User: What chemical problem does a nanobody face at this site on the thioredoxin fold domain-containing protein from Klebsiella pneumoniae?

Target: MESLPLDTITYKAPDEKYVIGVFTDITCGFCQKLHSDLQSYLDKGITIKFIAYPRAGMNSMIARNMASVWCADDKPAALTRAMKGDGLPEKQPTKACMDSIQSQFNAGNMFKLSGTPSGLSLKGLC

Starting nanobody: QVQLQESGGGLVQAGESLRLSCAASGGTSSINGMGWFRQAPGKEREFVASIAWSGMMTHAMDFVKGRFTISRDNSKNTLYLQMNSLKPEDTAVYYCAAALRGLILILEEDFDYWGQGTQVTVSS

This is the structural model for those sequences.
Amino acid sequence: MESLPLDTITYKAPDEKYVIGVFTDITCGFCQKLHSDLQSYLDKGITIKFIAYPRAGMNSMIARNMASVWCADDKPAALTRAMKGDGLPEKQPTKACMDSIQSQFNAGNMFKLSGTPSGLSLKGLC
Amino acid sequence: QVQLQESGGGLVQAGESLRLSCAASGGTSSINGMGWFRQAPGKEREFVASIAWSGMMTHAMDFVKGRFTISRDNSKNTLYLQMNSLKPEDTAVYYCAAALRGLILILEEDFDYWGQGTQVTVSS
Repeated sequence: MESLPLDTITYKAPDEKYVIGVFTDITCGFCQKLHSDLQSYLDKGITIKFIAYPRAGMNSMIARNMASVWCADDKPAALTRAMKGDGLPEKQPTKACMDSIQSQFNAGNMFKLSGTPSGLSLKGLC
Repeated sequence: QVQLQESGGGLVQAGESLRLSCAASGGTSSINGMGWFRQAPGKEREFVASIAWSGMMTHAMDFVKGRFTISRDNSKNTLYLQMNSLKPEDTAVYYCAAALRGLILILEEDFDYWGQGTQVTVSS
């Protein structure tokens, strides 16, 4: 199995042609710009799996805020709201969600990212 | 208008390496990203790898993971594809392409300008 066993937030394309992973940080301007254009990529058949990468590290408010998003009942909706600056989930993140963000952050460090957003191609349909 | 010129292709044996180059000229300040596609005989052209300048995003197909590395020089006029551990399956015409906009550059429609292609042939 080639895929990363990470609890990603997935936006699935209706006519999926490619699946990509994108390391993201909810406070990154380019990450926010990507979200504003997200539907156009989905319409073209690109499913996007967002992988948490809080650039300020795991001891940061960014990491806690992203864990709250990953703990939400509707994770794509929560991530979209966070990226737009329309608010964060009210509940504090659980330890399990913080551990999930830690695992995703560690994965990002293994790929030696130069910043966010950063992408991976996980699977092509052809 | 942007013009793209590929070079570095040729005939190599399996296991060897090649480095492809793509020199961009004309209107290059408008370029927001560049990428490589390839077309094997009898197949449709397929995405290989790309870099978007916005967000410094890179993507590569998993079939080349660990073997190919995409890079650009600091002048922003040349894109490279370092191809290691070549296999006969990598035999194809490799095309350079440039995009004026976008953060995810994967589909042929994402790219606005195309080079003529350079042949890479890997013998067993």

Model: It must cover hydrophobic side chains on helices and strands while accommodating nearby lysines, hydroxyl groups and loop backbone. Every structure and binding outcome here is computed rather than measured. Each variant is made from, and compared with, the best design so far, called the template.

User: Binder Asp110, in CDR3, forms a salt bridge with target Lys44. Summarise the binding consequence of p.Asp110Glu.

Model: Predicted binding is essentially unaltered, so the template stays. The longer glutamate loses the bridge and only grazes target Tyr41, while binder Lys65 gains contact with target Ser121. The bridge seems dispensable.

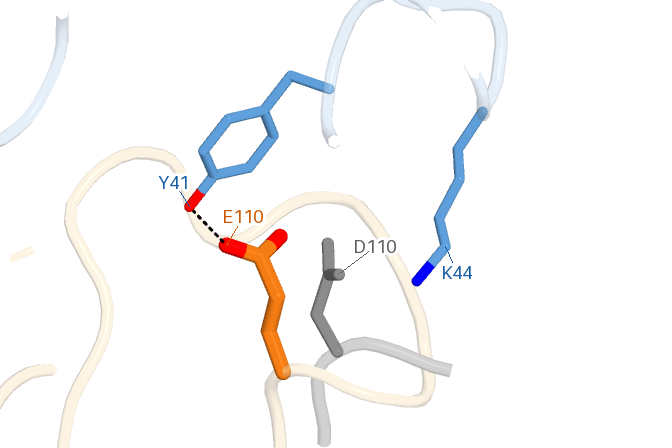
The p.Asp110Glu site, with the old side chain gray, the new one orange, and target Tyr41 and Lys44 blue. Each close-up shows one of several predicted models, with close polar atoms joined by dashes; the description keeps to bonds found in a majority of the models.

User: Ile104 in CDR3 nestles among target Ile20, Leu34, Tyr41 and Ile48. Does p.Ile104Tyr push affinity up or down?

Model: Sharply down, in the prediction. No reliable binding arrangement emerges, probably because this hydrophobic pocket cannot accommodate a bulky ring with a hydroxyl.

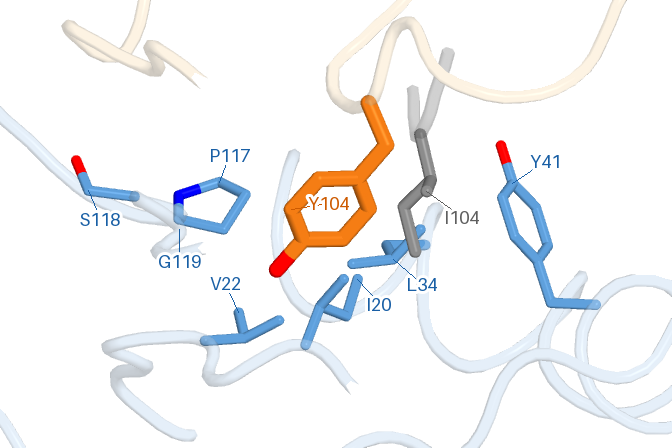
Mutation p.Ile104Tyr amid target Ile20, Val22, Leu34 and Tyr41.

User: Thr58 in CDR2 brushes target Gly119 and Leu120. Does p.Thr58Arg tighten or loosen the modelled complex?

Model: It greatly loosens the modelled complex. Arginine reaches target Leu125, and the nanobody docks differently. A long, charged side chain may be incompatible with the original fit along the target strand.

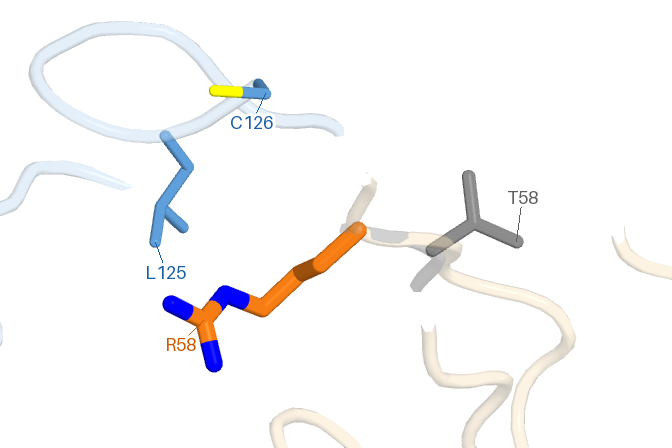
Mutation p.Thr58Arg near target Leu125 and Cys126, with the old binder laid onto the new pose.

User: Returning to binder Ile104 and its hydrophobic pocket, is p.Ile104Met an upgrade over the template?

Model: No, it's a predicted downgrade. Methionine touches the same target residues, but the pose shifts, binder His59 leaves target Ile20 and Gly119, and the salt bridge to target Lys44 breaks. Hydrophobicity alone seems insufficient, and a compact, branched shape may matter too.

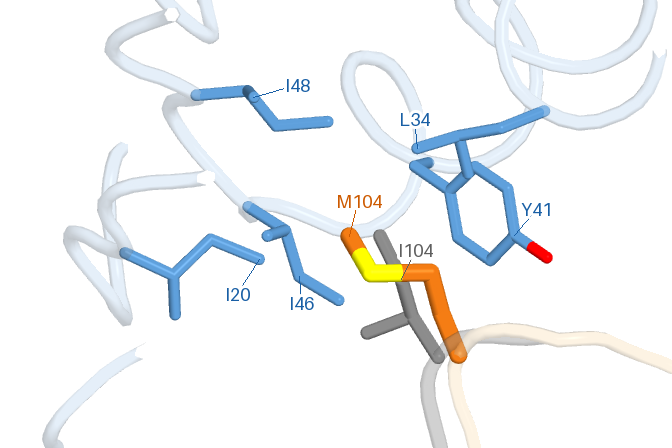
Mutation p.Ile104Met among target Ile20, Leu34, Tyr41, Ile46 and Ile48.

User: In CDR2, Ser54 touches target Phe30, and Met57 covers target Val22 and Pro117 through Gly119. In CDR3, beside pocket-filling Ile104, Leu103 meets target Lys33 and Leu34 and has a backbone hydrogen bond to target Tyr41. True or false: p.Ser54Asn + p.Met57Phe + p.Leu103Ile + p.Ile104Val binds less tightly than the template.

Model: False; it is predicted to bind more tightly and becomes the template. Asn54 skims target Ser114, and Phe57 keeps methionine's partners. Ile103 adds target Phe30 but loses the hydrogen bond, while Val104 retains target Leu34 and Tyr41. In the shifted pose, binder Phe47 gains target Leu125, and binder Met56 gains target Gly115 and Pro117, though binder His59 and Ile106 lose contacts. The overall fit may be better, but no single mutation can take the credit.

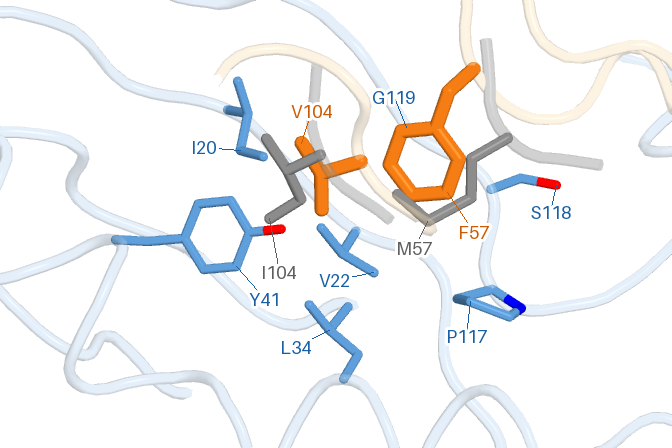
Mutations p.Met57Phe and p.Ile104Val with target Val22, Leu34, Tyr41 and Pro117 through Gly119.

User: Binder Ile103 now rests against target Phe30, Lys33 and Leu34. Summarise the effect of p.Ile103Ala.

Model: Greatly reduced binding is predicted. Alanine hardly reaches target Phe30, Leu34 and Tyr41, and the nanobody adopts another pose. A methyl group is probably too small to cover this helical surface.

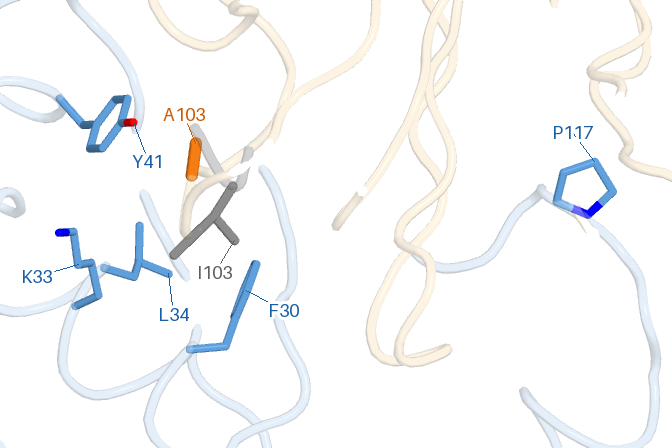
Mutation p.Ile103Ala beside target Phe30, Lys33, Leu34 and Tyr41.

User: Binder Met56 lies along target Gly115 through Ser118 and pairs its backbone with target Gly119. Binder Leu107 contacts target Ser40, Tyr41, Lys44 and Ile46. More lightly, binder Asn54 touches target Ser114, and binder Glu109 touches target Ser40 and Lys44. Which way does p.Asn54Thr + p.Met56Asn + p.Leu107Ser + p.Glu109Asn push affinity?

Model: Far down, by prediction, with no dependable pose. Making hydrophobic residues polar in both CDR2 and CDR3 plausibly removes important packing, although this variant cannot apportion the blame.

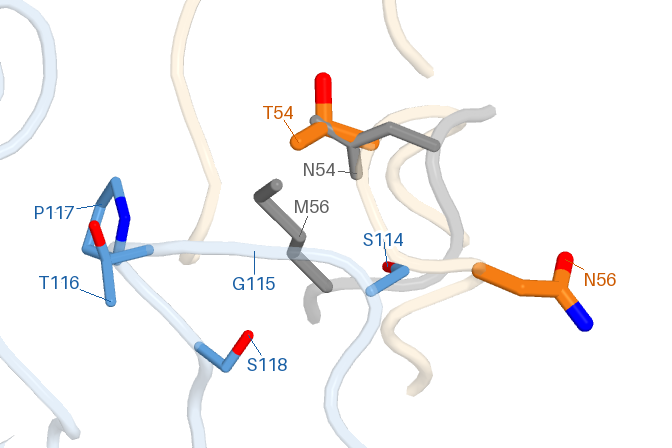
Mutations p.Met56Asn and p.Asn54Thr beside target Ser114 through Ser118, with the variant laid onto the earlier pose.

User: Binder Val104 sits against target Leu34 and Tyr41. Does p.Val104Lys tighten or loosen the complex?

Model: It severely loosens the computed complex, leaving the nanobody's placement uncertain. The likely cost is burying a charge in a hydrophobic pocket.

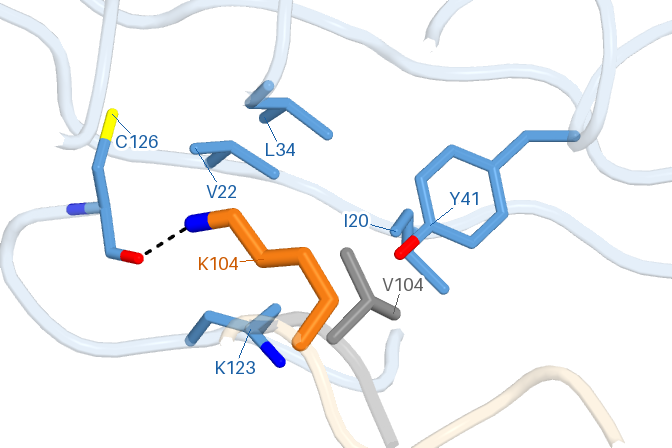
Mutation p.Val104Lys with target Ile20, Val22, Leu34 and Tyr41.

User: Binder Thr58 now only skirts target Ser121 and Cys126. Is p.Thr58Ser an upgrade?

Model: Yes, it's a predicted upgrade, and Ser58 enters the template. Serine drops a methyl group, keeps the hydroxyl and makes the same faint contacts, so the contacts don't explain the gain.

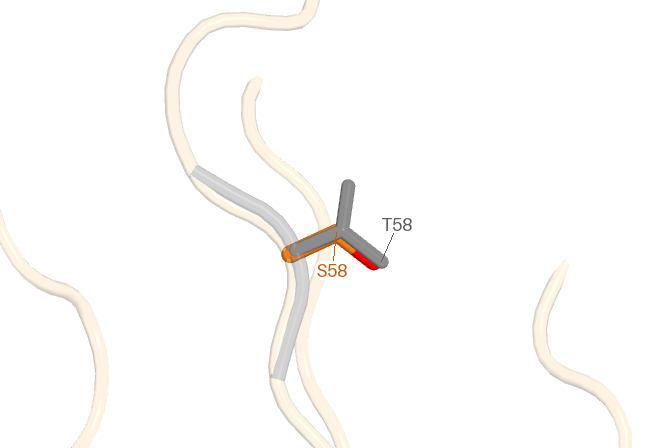
Mutation p.Thr58Ser, with no target residue close enough to draw.

User: Binder Leu107 fits between target Ser40, Tyr41, Lys44 and Ile46. True or false: p.Leu107Phe binds less tightly than the template.

Model: True, it is expected to bind much less tightly. No trustworthy pose results, suggesting that a rigid ring fits poorly where leucine sits.

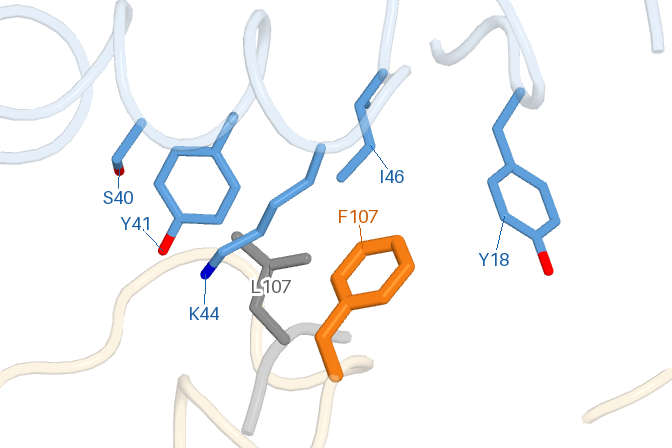
Mutation p.Leu107Phe among target Tyr18, Ser40, Tyr41, Lys44 and Ile46.

User: In this template, binder Asp110 leans on target Tyr41 and hydrogen-bonds to it. Summarise the consequence of p.Asp110Glu here.

Model: Enhanced binding is predicted, and Glu110 is carried forward. It keeps both interactions with that tyrosine. Binder His59 regains target Ile20, while binder Asn54 loses a backbone hydrogen bond to target Ser114. The same mutation is neutral in the starting design, so the extra reach may help only once the surrounding interface has changed.

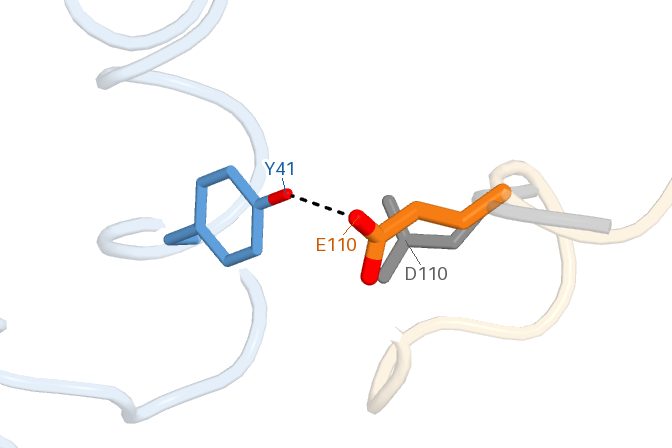
Mutation p.Asp110Glu next to target Tyr41.

User: Binder Ala52 has no steady partner, while binder Phe57 covers target Val22 and Pro117 through Gly119. Binder His59 touches target Ile20 and hydrogen-bonds to target Ser121, and binder Val104 meets target Ile20, Leu34 and Tyr41. Does p.Ala52Asn + p.Phe57Met + p.His59Tyr + p.Val104Ile move affinity up or down?

Model: Predicted affinity goes steeply down. Asn52 still lacks a partner. Met57 and Tyr59 make backbone hydrogen bonds to target Gly119 and Ser121, respectively, but lose their predecessors' packing. Ile104 adds target Ile48 and a backbone hydrogen bond to target Tyr41. The pose shifts, and binder Met56 loses its pairing with target Gly119. Disturbed CDR2 packing may outweigh the new bonds, though no mutation is isolated.

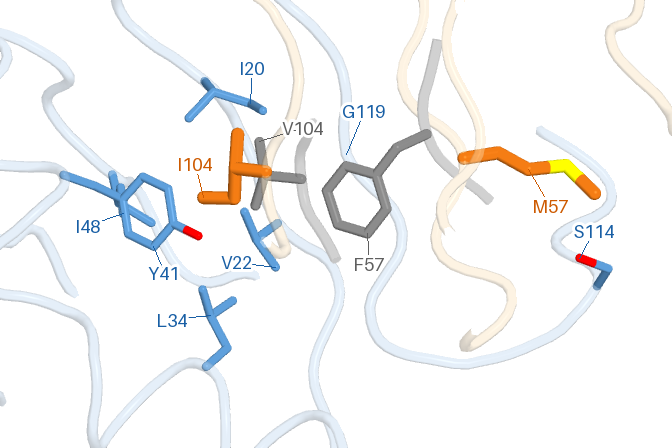
Mutations p.Val104Ile and p.Phe57Met with target Ile20, Leu34, Tyr41, Ile48 and Gly119.

User: Binder Asn54 makes only glancing contact with target Ser114. Does p.Asn54Asp tighten or loosen the complex?

Model: It loosens the modelled complex by a wide margin. Aspartate finds no stable contact and the pose shifts, with binder Met56 losing target Gly115 and Pro117, and binder Phe47 losing target Leu125. Since the size hardly changes, the new charge or the missing amide donor may unsettle CDR2.

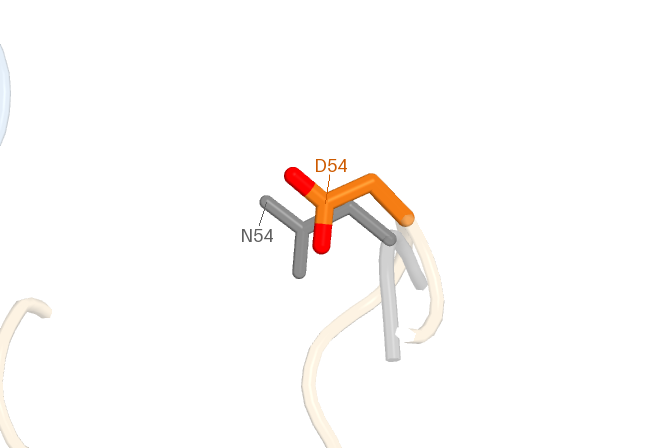
Mutation p.Asn54Asp, with no target residue near enough to show.

User: Ile106 in CDR3 contacts target Ile46. Is p.Ile106Leu an upgrade?

Model: No, it's a large predicted downgrade. Leucine keeps target Ile46 and adds target Leu125, while binder His59 loses target Ile20. Moving the branch point may disturb the fit, but these contacts hardly explain so large a drop.

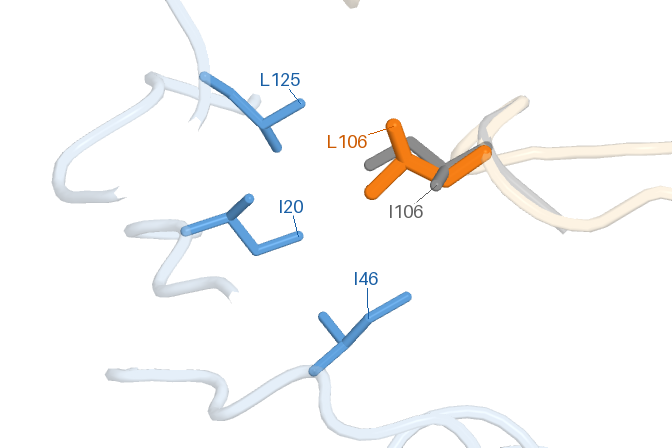
Mutation p.Ile106Leu near target Ile20, Ile46 and Leu125.

User: Binder Leu107 still meets target Ser40, Tyr41, Lys44 and Ile46. True or false: p.Leu107Tyr binds less tightly than the template.

Model: True, predicted binding is far weaker. As with phenylalanine, no convincing arrangement appears, which strengthens the inference that an aromatic ring is too bulky here.

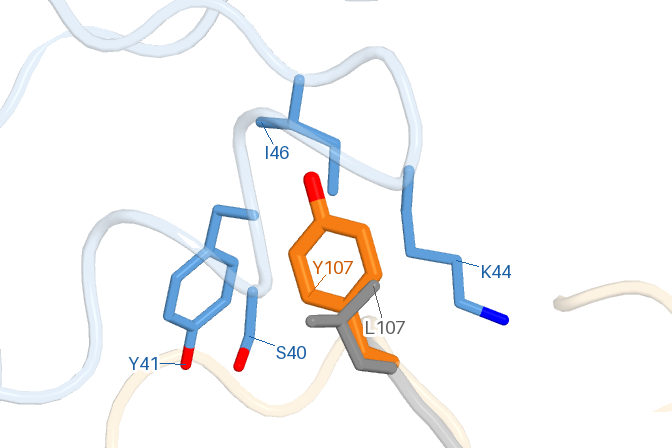
Mutation p.Leu107Tyr laid onto the earlier pose, beside target Ser40, Tyr41, Lys44 and Ile46.

User: Binder Ile103 covers target Phe30, Lys33 and Leu34. Summarise what p.Ile103Phe does to binding.

Model: Computed binding is much reduced. The ring keeps those partners, but binder Phe57 loses target Val22, and binder His59 loses target Ile20. Extra bulk in CDR3 may prevent CDR2 from seating closely.

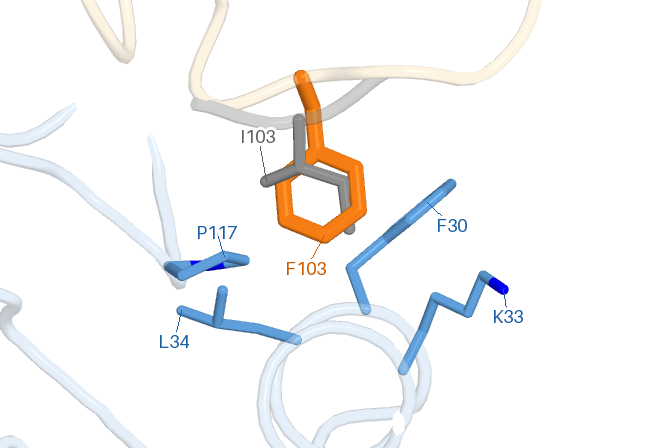
Mutation p.Ile103Phe with target Phe30, Lys33, Leu34 and Pro117.

User: What about p.Leu107Ser alone, replacing the leucine against target Ser40, Tyr41, Lys44 and Ile46? Does affinity go up or down?

Model: Down, according to the prediction. Serine just reaches target Lys44, while binder His59 and Ile106 pick up target Leu125. Lost hydrophobic contact is the likely cause. The penalty is milder than with either ring, so underfilling seems better tolerated than crowding. It also suggests that serine alone doesn't account for the larger loss in the combined variant containing it.

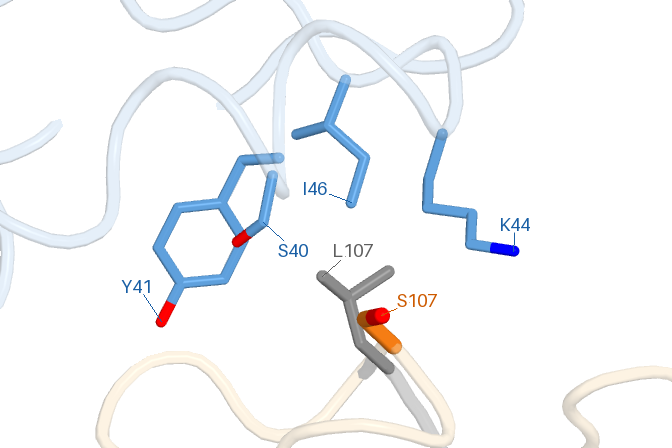
Mutation p.Leu107Ser beside target Ser40, Tyr41, Lys44 and Ile46.

User: Which design comes out best overall?

Model: The one carrying p.Ser54Asn + p.Met57Phe + p.Thr58Ser + p.Leu103Ile + p.Ile104Val + p.Asp110Glu. It is predicted to bind far better than the start, with a confidently modelled interface.

Final nanobody: QVQLQESGGGLVQAGESLRLSCAASGGTSSINGMGWFRQAPGKEREFVASIAWNGMFSHAMDFVKGRFTISRDNSKNTLYLQMNSLKPEDTAVYYCAAALRGIVLILEEEFDYWGQGTQVTVSS

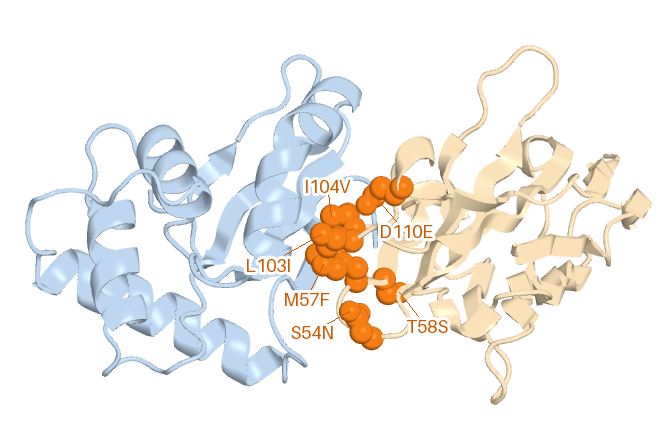
The final complex, with the target pale blue, the binder pale orange and the changed side chains as orange spheres.

User: What does this target want from a binder?

Model: The predictions favor closely sized, branched aliphatic side chains in CDR3. Binder Ile103 covers target Phe30, Lys33 and Leu34, and binder Val104 fits against target Ile20, Leu34 and Tyr41. Binder Ile106 and Leu107 meet target Ile46, with the leucine also covering the adjacent helix. Binder Glu110 adds a hydrogen bond to target Tyr41.

In CDR2, they favor hydrophobic Met56 and Phe57 along the target stretch ending at Gly119, His59 between target Ile20 and Ser121, neutral Asn54 and small Ser58. The framework contributes too, although its positions are untested: binder Phe47 and Met61 contact target Leu125 and Tyr18, while binder Ala60 and Asp62 pair their backbones with target Cys126 and Gly124.

The predictions disfavor aromatic rings at binder positions 103, 104 and 107, very small residues at 103 and 107, methionine at 104, leucine at 106, and the charges tried at 54, 58 and 104. Even a mutation that keeps its own contacts can lower predicted affinity, so each is best judged across the whole interface.